# Side chains at the interface of a minibinder

Our target is coiled-coil-helix-coiled-coil-helix domain-containing protein 7.

Target sequence: MTLHRGVIFKVPPQTNIFMPRKLQRLRDHDINPCLVEADASSKCMDKNNYNRDACTLYFLKYKSCKKFWNGIVMQRRKDGIKPDMPTAEEREKILASIGRIPY

Starting minibinder: GLSKEEEEKNKEILEDIGEEISILYFYLFKMKDPEKKLKALKPVFELQKEVEEFKKKVPDDFKKEVDEKMEELDEIIKKAQ

Every structure and every change in binding here comes from prediction, not measurement.

## The central patch and the third helix

We begin with Tyr27Phe, in the binder's first helix, and it ranks about level with the start. The tyrosine hydrogen-bonds to target Ser41 and rests against Ser41 and Ser42. Without the hydroxyl, the binder shifts and the ring meets target Ser42, Met45, Asp46 and Tyr50, perhaps trading a hydrogen bond for packing. The start remains our reference, the design we mutate and compare against.

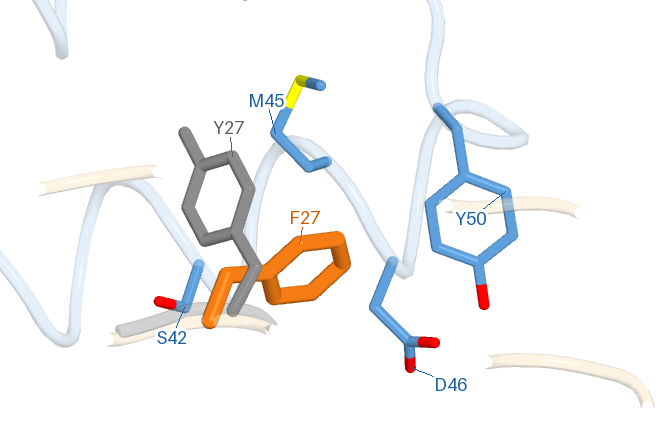
Tyr27Phe, with the old side chain gray, the new one orange, and target Ser42, Met45, Asp46 and Tyr50 blue. Here and below, any dashes link polar atoms that lie close in one sampled model; only those that persist from model to model count as bonds in the text.

Now take Glu12Asp in the first helix with Glu72Arg in the third. Predicted affinity falls. Binder Glu12 has no steady partner, but Glu72 forms a salt bridge with target Lys22, which an arginine could repel. We get no reliable placement for this mutant, though, and cannot separate the two mutations.

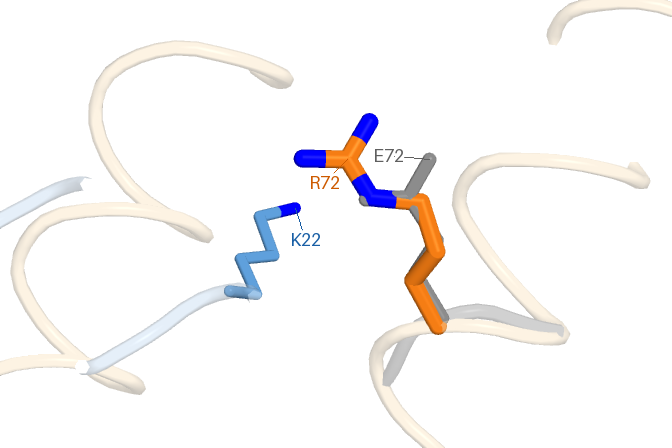
Glu72Arg, shown with target Lys22.

What about Ala40Met, in the second helix? It ranks higher. Both side chains lie against target Tyr50, but the long, flexible methionine plausibly covers the ring better. Elsewhere, binder Phe29 picks up packing against target Met19 and Arg27. We carry Ala40Met forward in the new reference.

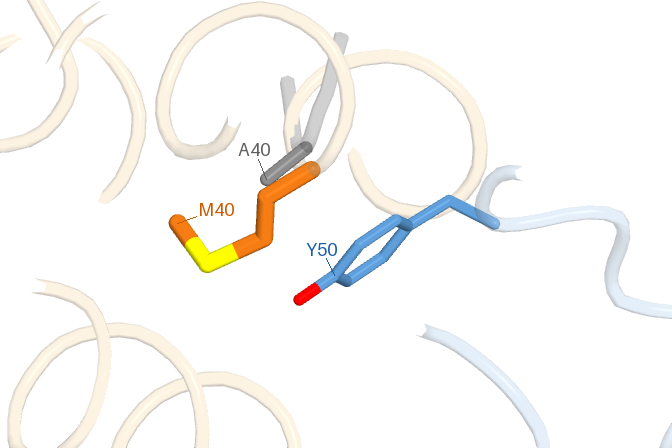
Ala40Met beside target Tyr50.

Next, Ser22Asp in the first helix is predicted to impair binding. The serine hydrogen-bonds to target Tyr62. Aspartate gives that up, touching target Leu26 and Tyr62 and pairing with Lys22, while binder Tyr27 changes hydrogen-bond partners. Apparently the new salt bridge does not repay the cost of fitting a charge into this spot.

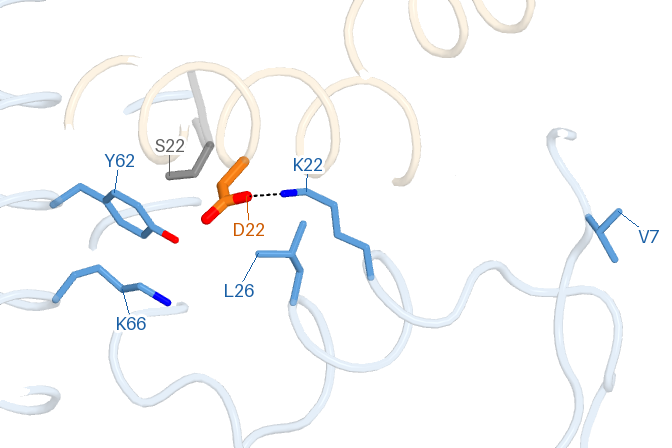
Ser22Asp among target Lys22, Leu26, Tyr62 and Lys66.

With Lys69Glu, on the third helix, computed binding goes down sharply. The lysine has no lasting contact with the target, and the mutant has no dependable pose, so contacts cannot tell us why. One possibility is that another acid unsettles an already acidic helix.

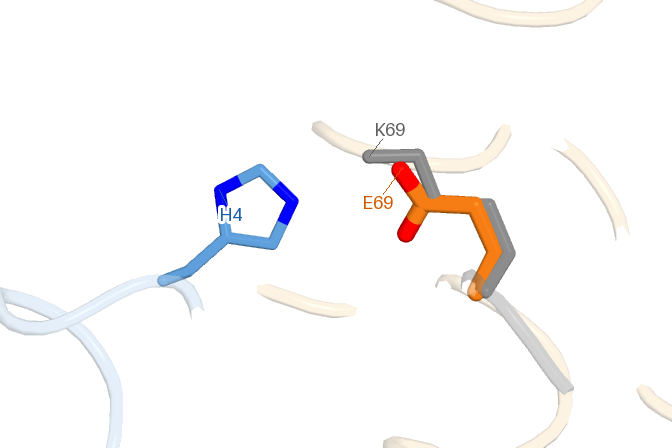
Lys69Glu, shown with target His4.

Let's pair Tyr27Asn with Glu72Ser. This mutant ranks far lower. Binder Tyr27 lies against target Ser41, Ser42 and Met45, whereas asparagine hydrogen-bonds to Ser42 and touches Tyr50. The binder moves, and its Ser22 loses the bond to target Tyr62. Position 72 has no steady partner before or after, so we might suspect the missing ring, although neither mutation is tested alone.

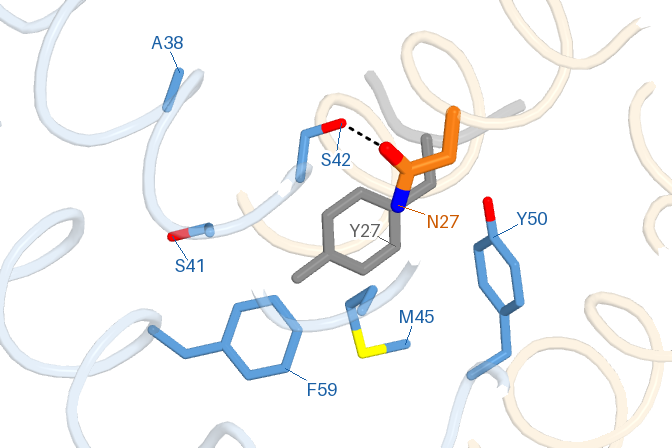
Tyr27Asn with target Ser41, Ser42, Met45 and Tyr50.

Back on the third helix, we try Lys69Phe, and predicted affinity falls. Neither side chain holds on to the target, yet the pose changes and binder Phe29 leaves target Met19. Since both an acid and an aromatic fare worse here, the lysine may act indirectly, perhaps by steadying the binder among its own acidic residues.

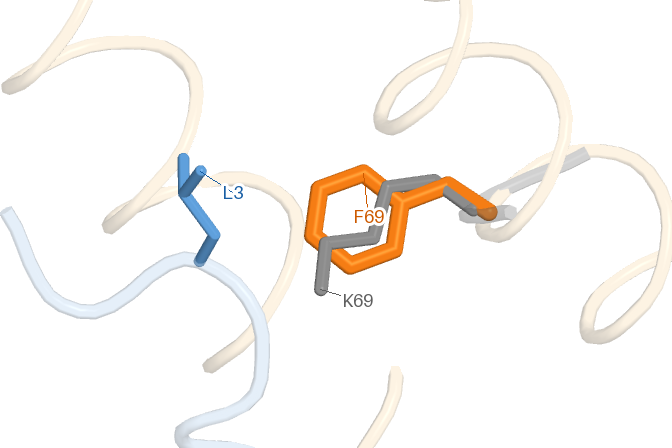
Lys69Phe, shown with target Leu3.

## The aromatic face and the second helix

Phe26Arg, in the first helix, ranks lower than the reference. The phenylalanine ring covers target Ala38, Asp39 and Ser42. Arginine instead leans on target Leu35 and pairs with Asp39, and the binder repositions, drawing its Tyr27 away from target Ser41 and Met45. Again we gain a salt bridge, and again it seems worth less than the fit it disturbs.

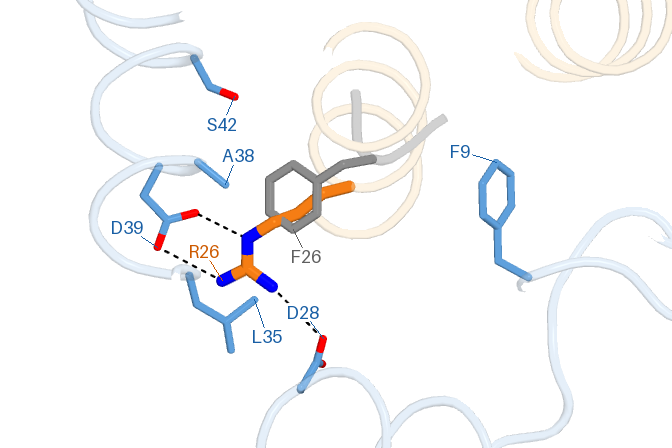
Phe26Arg near target Leu35, Ala38, Asp39 and Ser42.

In the second helix, Pro43Trp and Leu47Asp come together, and predicted affinity falls steeply. Binder Pro43 nestles among target Met45, Tyr50 and Arg52, while Leu47 only grazes that arginine. The mutant cannot be placed with confidence. Tryptophan may be too bulky for the niche, or aspartate may spoil the binder's own hydrophobic packing, or both.

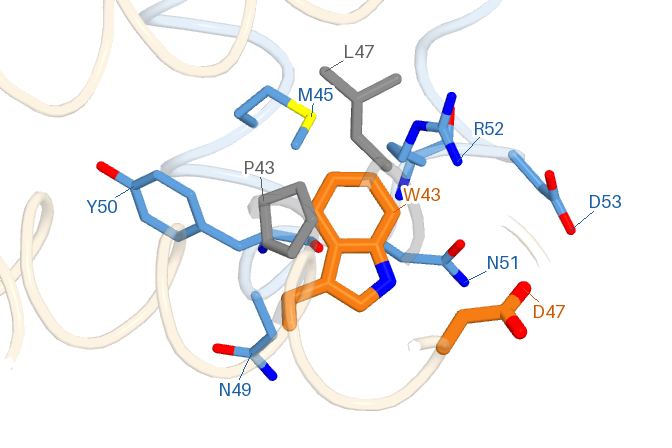
Pro43Trp and Leu47Asp with target Met45, Tyr50 and Arg52.

Here is Tyr27Phe again, now with Met40 in the binder. This time computed binding goes down a long way. The ring touches target Ser42, Asp46 and Tyr50, losing both the Ser41 hydrogen bond and the Met45 contact, and binder Glu46 comes off target Arg52. Earlier, phenylalanine reaches Met45, so perhaps that compensation is missing here. Notice that a mutation tolerated in one background can be costly in another.

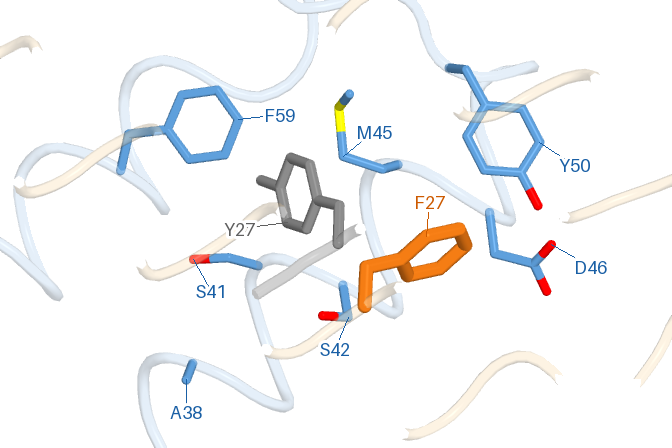
Tyr27Phe among target Ser41, Ser42, Met45, Asp46 and Tyr50.

Lys42Glu reverses a charge on the second helix and is predicted to impair binding. The lysine merely brushes target Tyr50 and Asn51. Glutamate makes no steady contact, and binder Glu46 again loses target Arg52. Positions 42 and 46 are a helical turn apart, so repulsion between them may contribute.

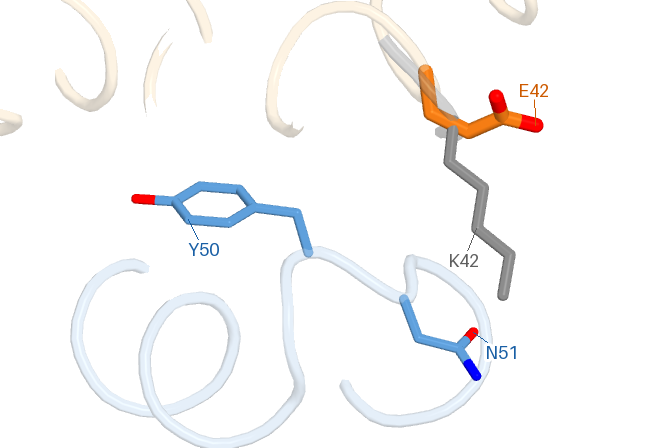
Lys42Glu, shown with target Tyr50 and Asn51.

Now consider Leu24Tyr, in the first helix. Predicted affinity rises. Leucine has no regular partner on the target, and tyrosine only just reaches target Arg52 and Phe59. Meanwhile binder Glu19 gains target Tyr62, and binder Tyr27 moves its hydrogen bond from target Ser41 to Asp46. The larger ring may help seat the helix, but similar rearrangements appear in lower-ranking mutants, so they cannot be the whole explanation. Tyr24 joins Met40 in the reference.

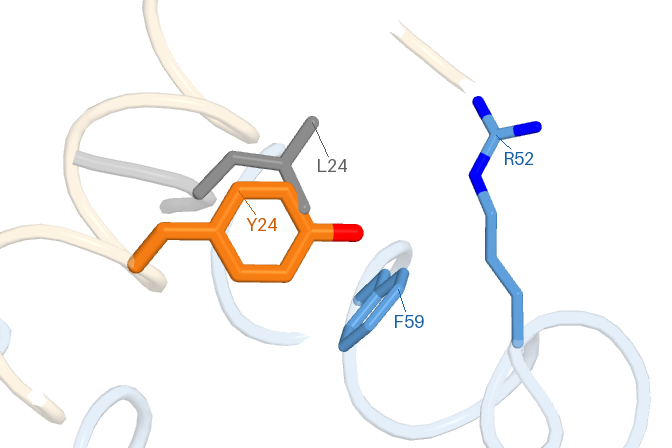
Leu24Tyr, shown with target Arg52 and Phe59.

## The charged rim

Further along the first helix, Phe29Tyr leaves computed binding essentially unchanged. Phenylalanine lies against target Arg27, which tyrosine hardly reaches, and binder Glu12 loses a salt bridge to target Lys67. The added hydroxyl seems to find nothing useful to do, and we keep the reference.

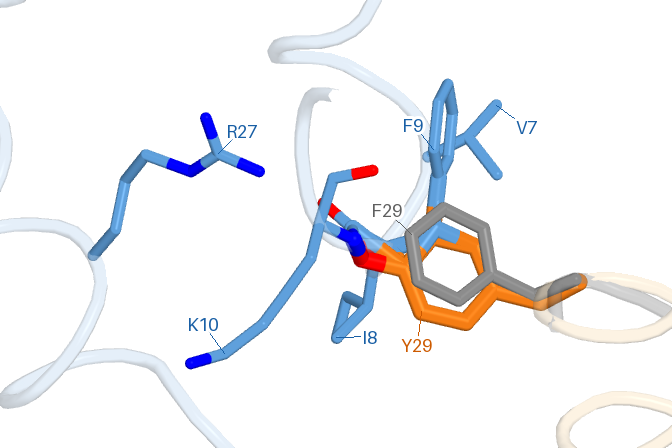
Phe29Tyr with target Phe9, Lys10 and Arg27.

Combine Glu19Lys in the first helix with Glu50Val in the second, and the mutant ranks far lower. Binder Glu19 sits against target Tyr62, Lys63 and Lys66, and binder Glu50 pairs with target Arg52. No trustworthy pose emerges afterward. We have put a positive charge beside lysines and removed an arginine's partner, and either could account for the result.

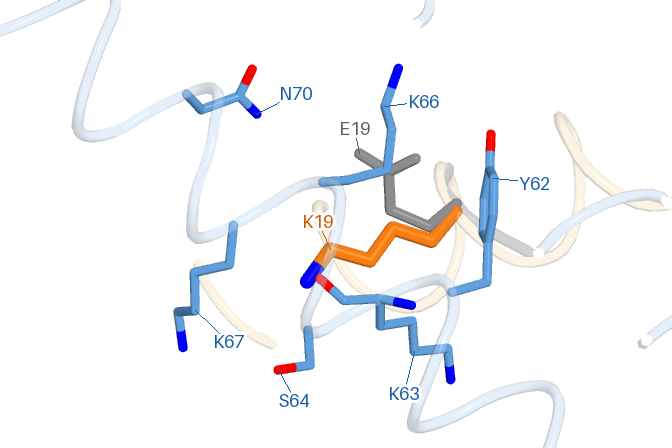
Glu19Lys, shown with target Tyr62, Lys63, Lys66 and Lys67.

Met31Lys, in the loop after the first helix, makes little difference to predicted affinity. A glancing contact with target Asp46 becomes a salt bridge, and binder Asp16 pairs with target Lys63. However, binder Glu12 loses target Lys67, and binder Glu72 stops packing against target Lys22. The gains and losses may simply cancel, and the reference stands.

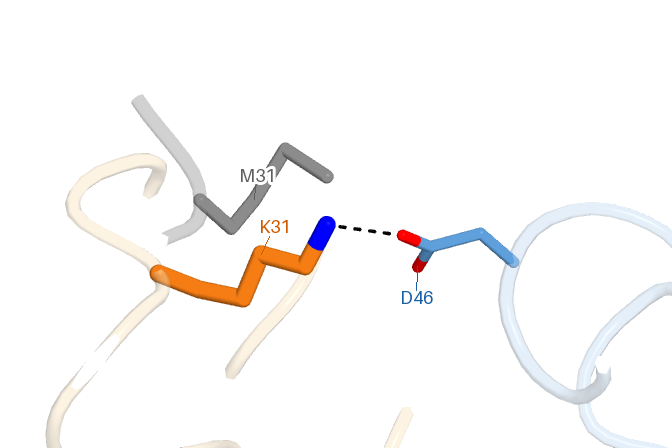
Met31Lys beside target Asp46.

On the third helix, Glu72Ile ranks about the same as the reference. Isoleucine gives up the salt bridge to target Lys22 and finds no replacement. Elsewhere, binder Asp16 pairs with target Lys63, binder Met40 reaches target Met45, and binder Glu12 parts from target Lys67. In this background the bridge from position 72 looks dispensable, but we do not carry the mutation forward.

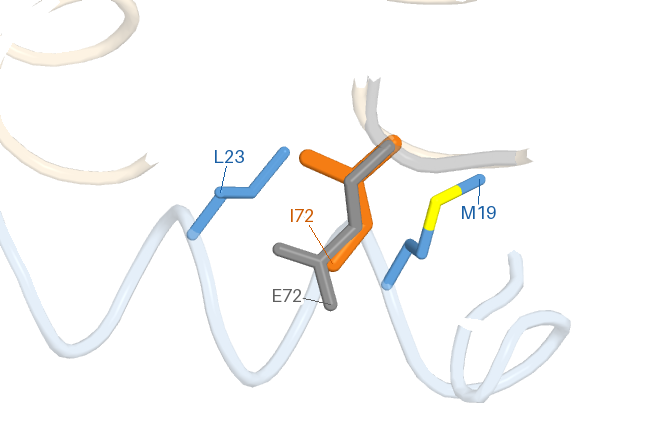
Glu72Ile, shown with target Met19 and Leu23.

What if Glu72Asp comes with Lys79Met on the same helix? Computed binding holds steady. The shorter acid still pairs with target Lys22, and methionine skims target Leu23, where lysine has no steady contact. Binder Met40 gains target Met45, while binder Glu12 and Tyr27 lose target Lys67 and Tyr50, respectively. These exchanges appear to balance, and the reference stays.

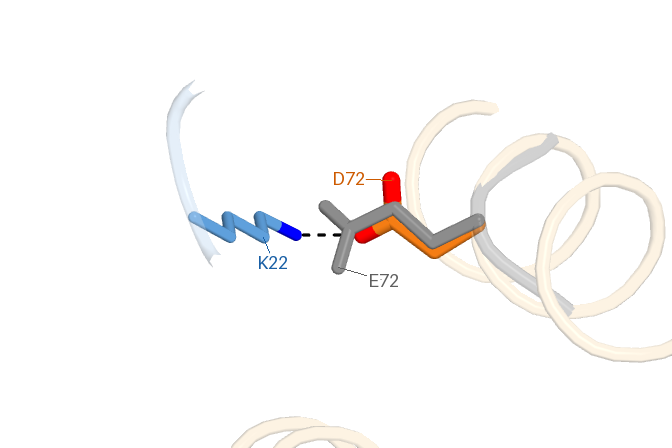
Glu72Asp beside target Lys22.

Take Glu19Asn and Phe29Lys together, both in the first helix. They are predicted to improve binding. Asparagine keeps the contact with target Tyr62 but lets go of Lys63 and Lys66. Lysine exchanges the ring's packing against target Arg27 for a salt bridge with target Asp30. The binder shifts, giving up some packing, and its Glu12 and Asp16 pair with target Lys63 while its Glu15 pairs with target Lys67. Better charge matching along the helix is a reasonable reading, though we cannot credit either mutation alone. We keep both.

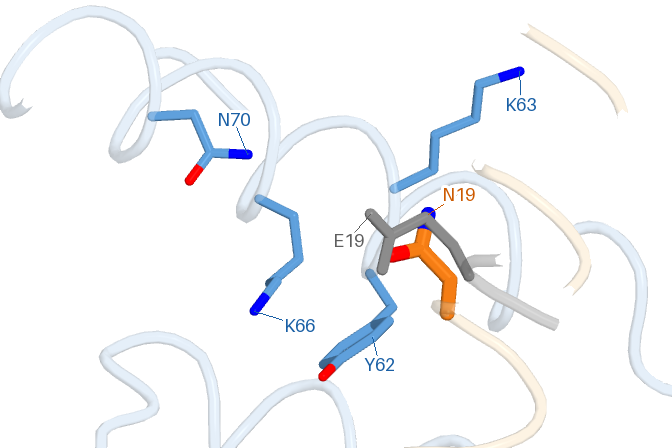
Glu19Asn with target Tyr62, Lys63, Lys66 and Asn70.

## The whole interface

That mutant is our best overall. It carries Glu19Asn, Leu24Tyr, Phe29Lys and Ala40Met, ranks far higher than the start, and has a confidently predicted interface.

Final minibinder: GLSKEEEEKNKEILEDIGNEISIYYFYLKKMKDPEKKLKMLKPVFELQKEVEEFKKKVPDDFKKEVDEKMEELDEIIKKAQ

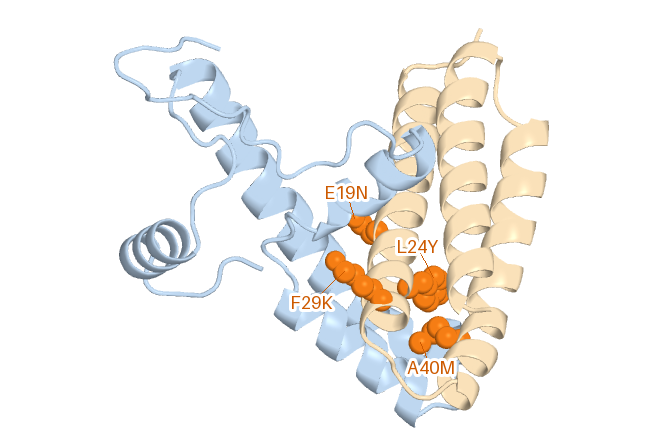
The final complex, with the target pale blue, the binder pale orange, and side chains that differ from the start as orange spheres.

So what does this target want? At the center, the predictions favor hydrophobic and aromatic packing. Binder Ile23, which we never vary, lies against target Ala38, Phe59 and Tyr62. Binder Met40 and the compact Pro43 cover target Met45 and Tyr50. On the binder's first helix, the preferred residues are a small, neutral serine at 22, tyrosine at 24, phenylalanine at 26, and tyrosine at 27, whose hydroxyl matters once Met40 is present.

Around that center, the predictions favor complementary charges. Binder acids at 12, 15 and 16 face target Lys63 and Lys67, those at 20 and 50 hold target Arg52, and those at 71 and 75 meet target Arg25 and Lys22. Binder Lys29, favored together with Asn19, answers target Asp30. Binder positions 31 and 72 allow some latitude, whereas Lys69 is best kept despite having no steady partner on the target.

The predictions argue against combining bulk at binder position 43 with an acid at 47, or lysine at 19 with valine at 50. They also disfavor gaining a salt bridge at 22 or 26 at the expense of a hydrogen bond or a well-seated ring.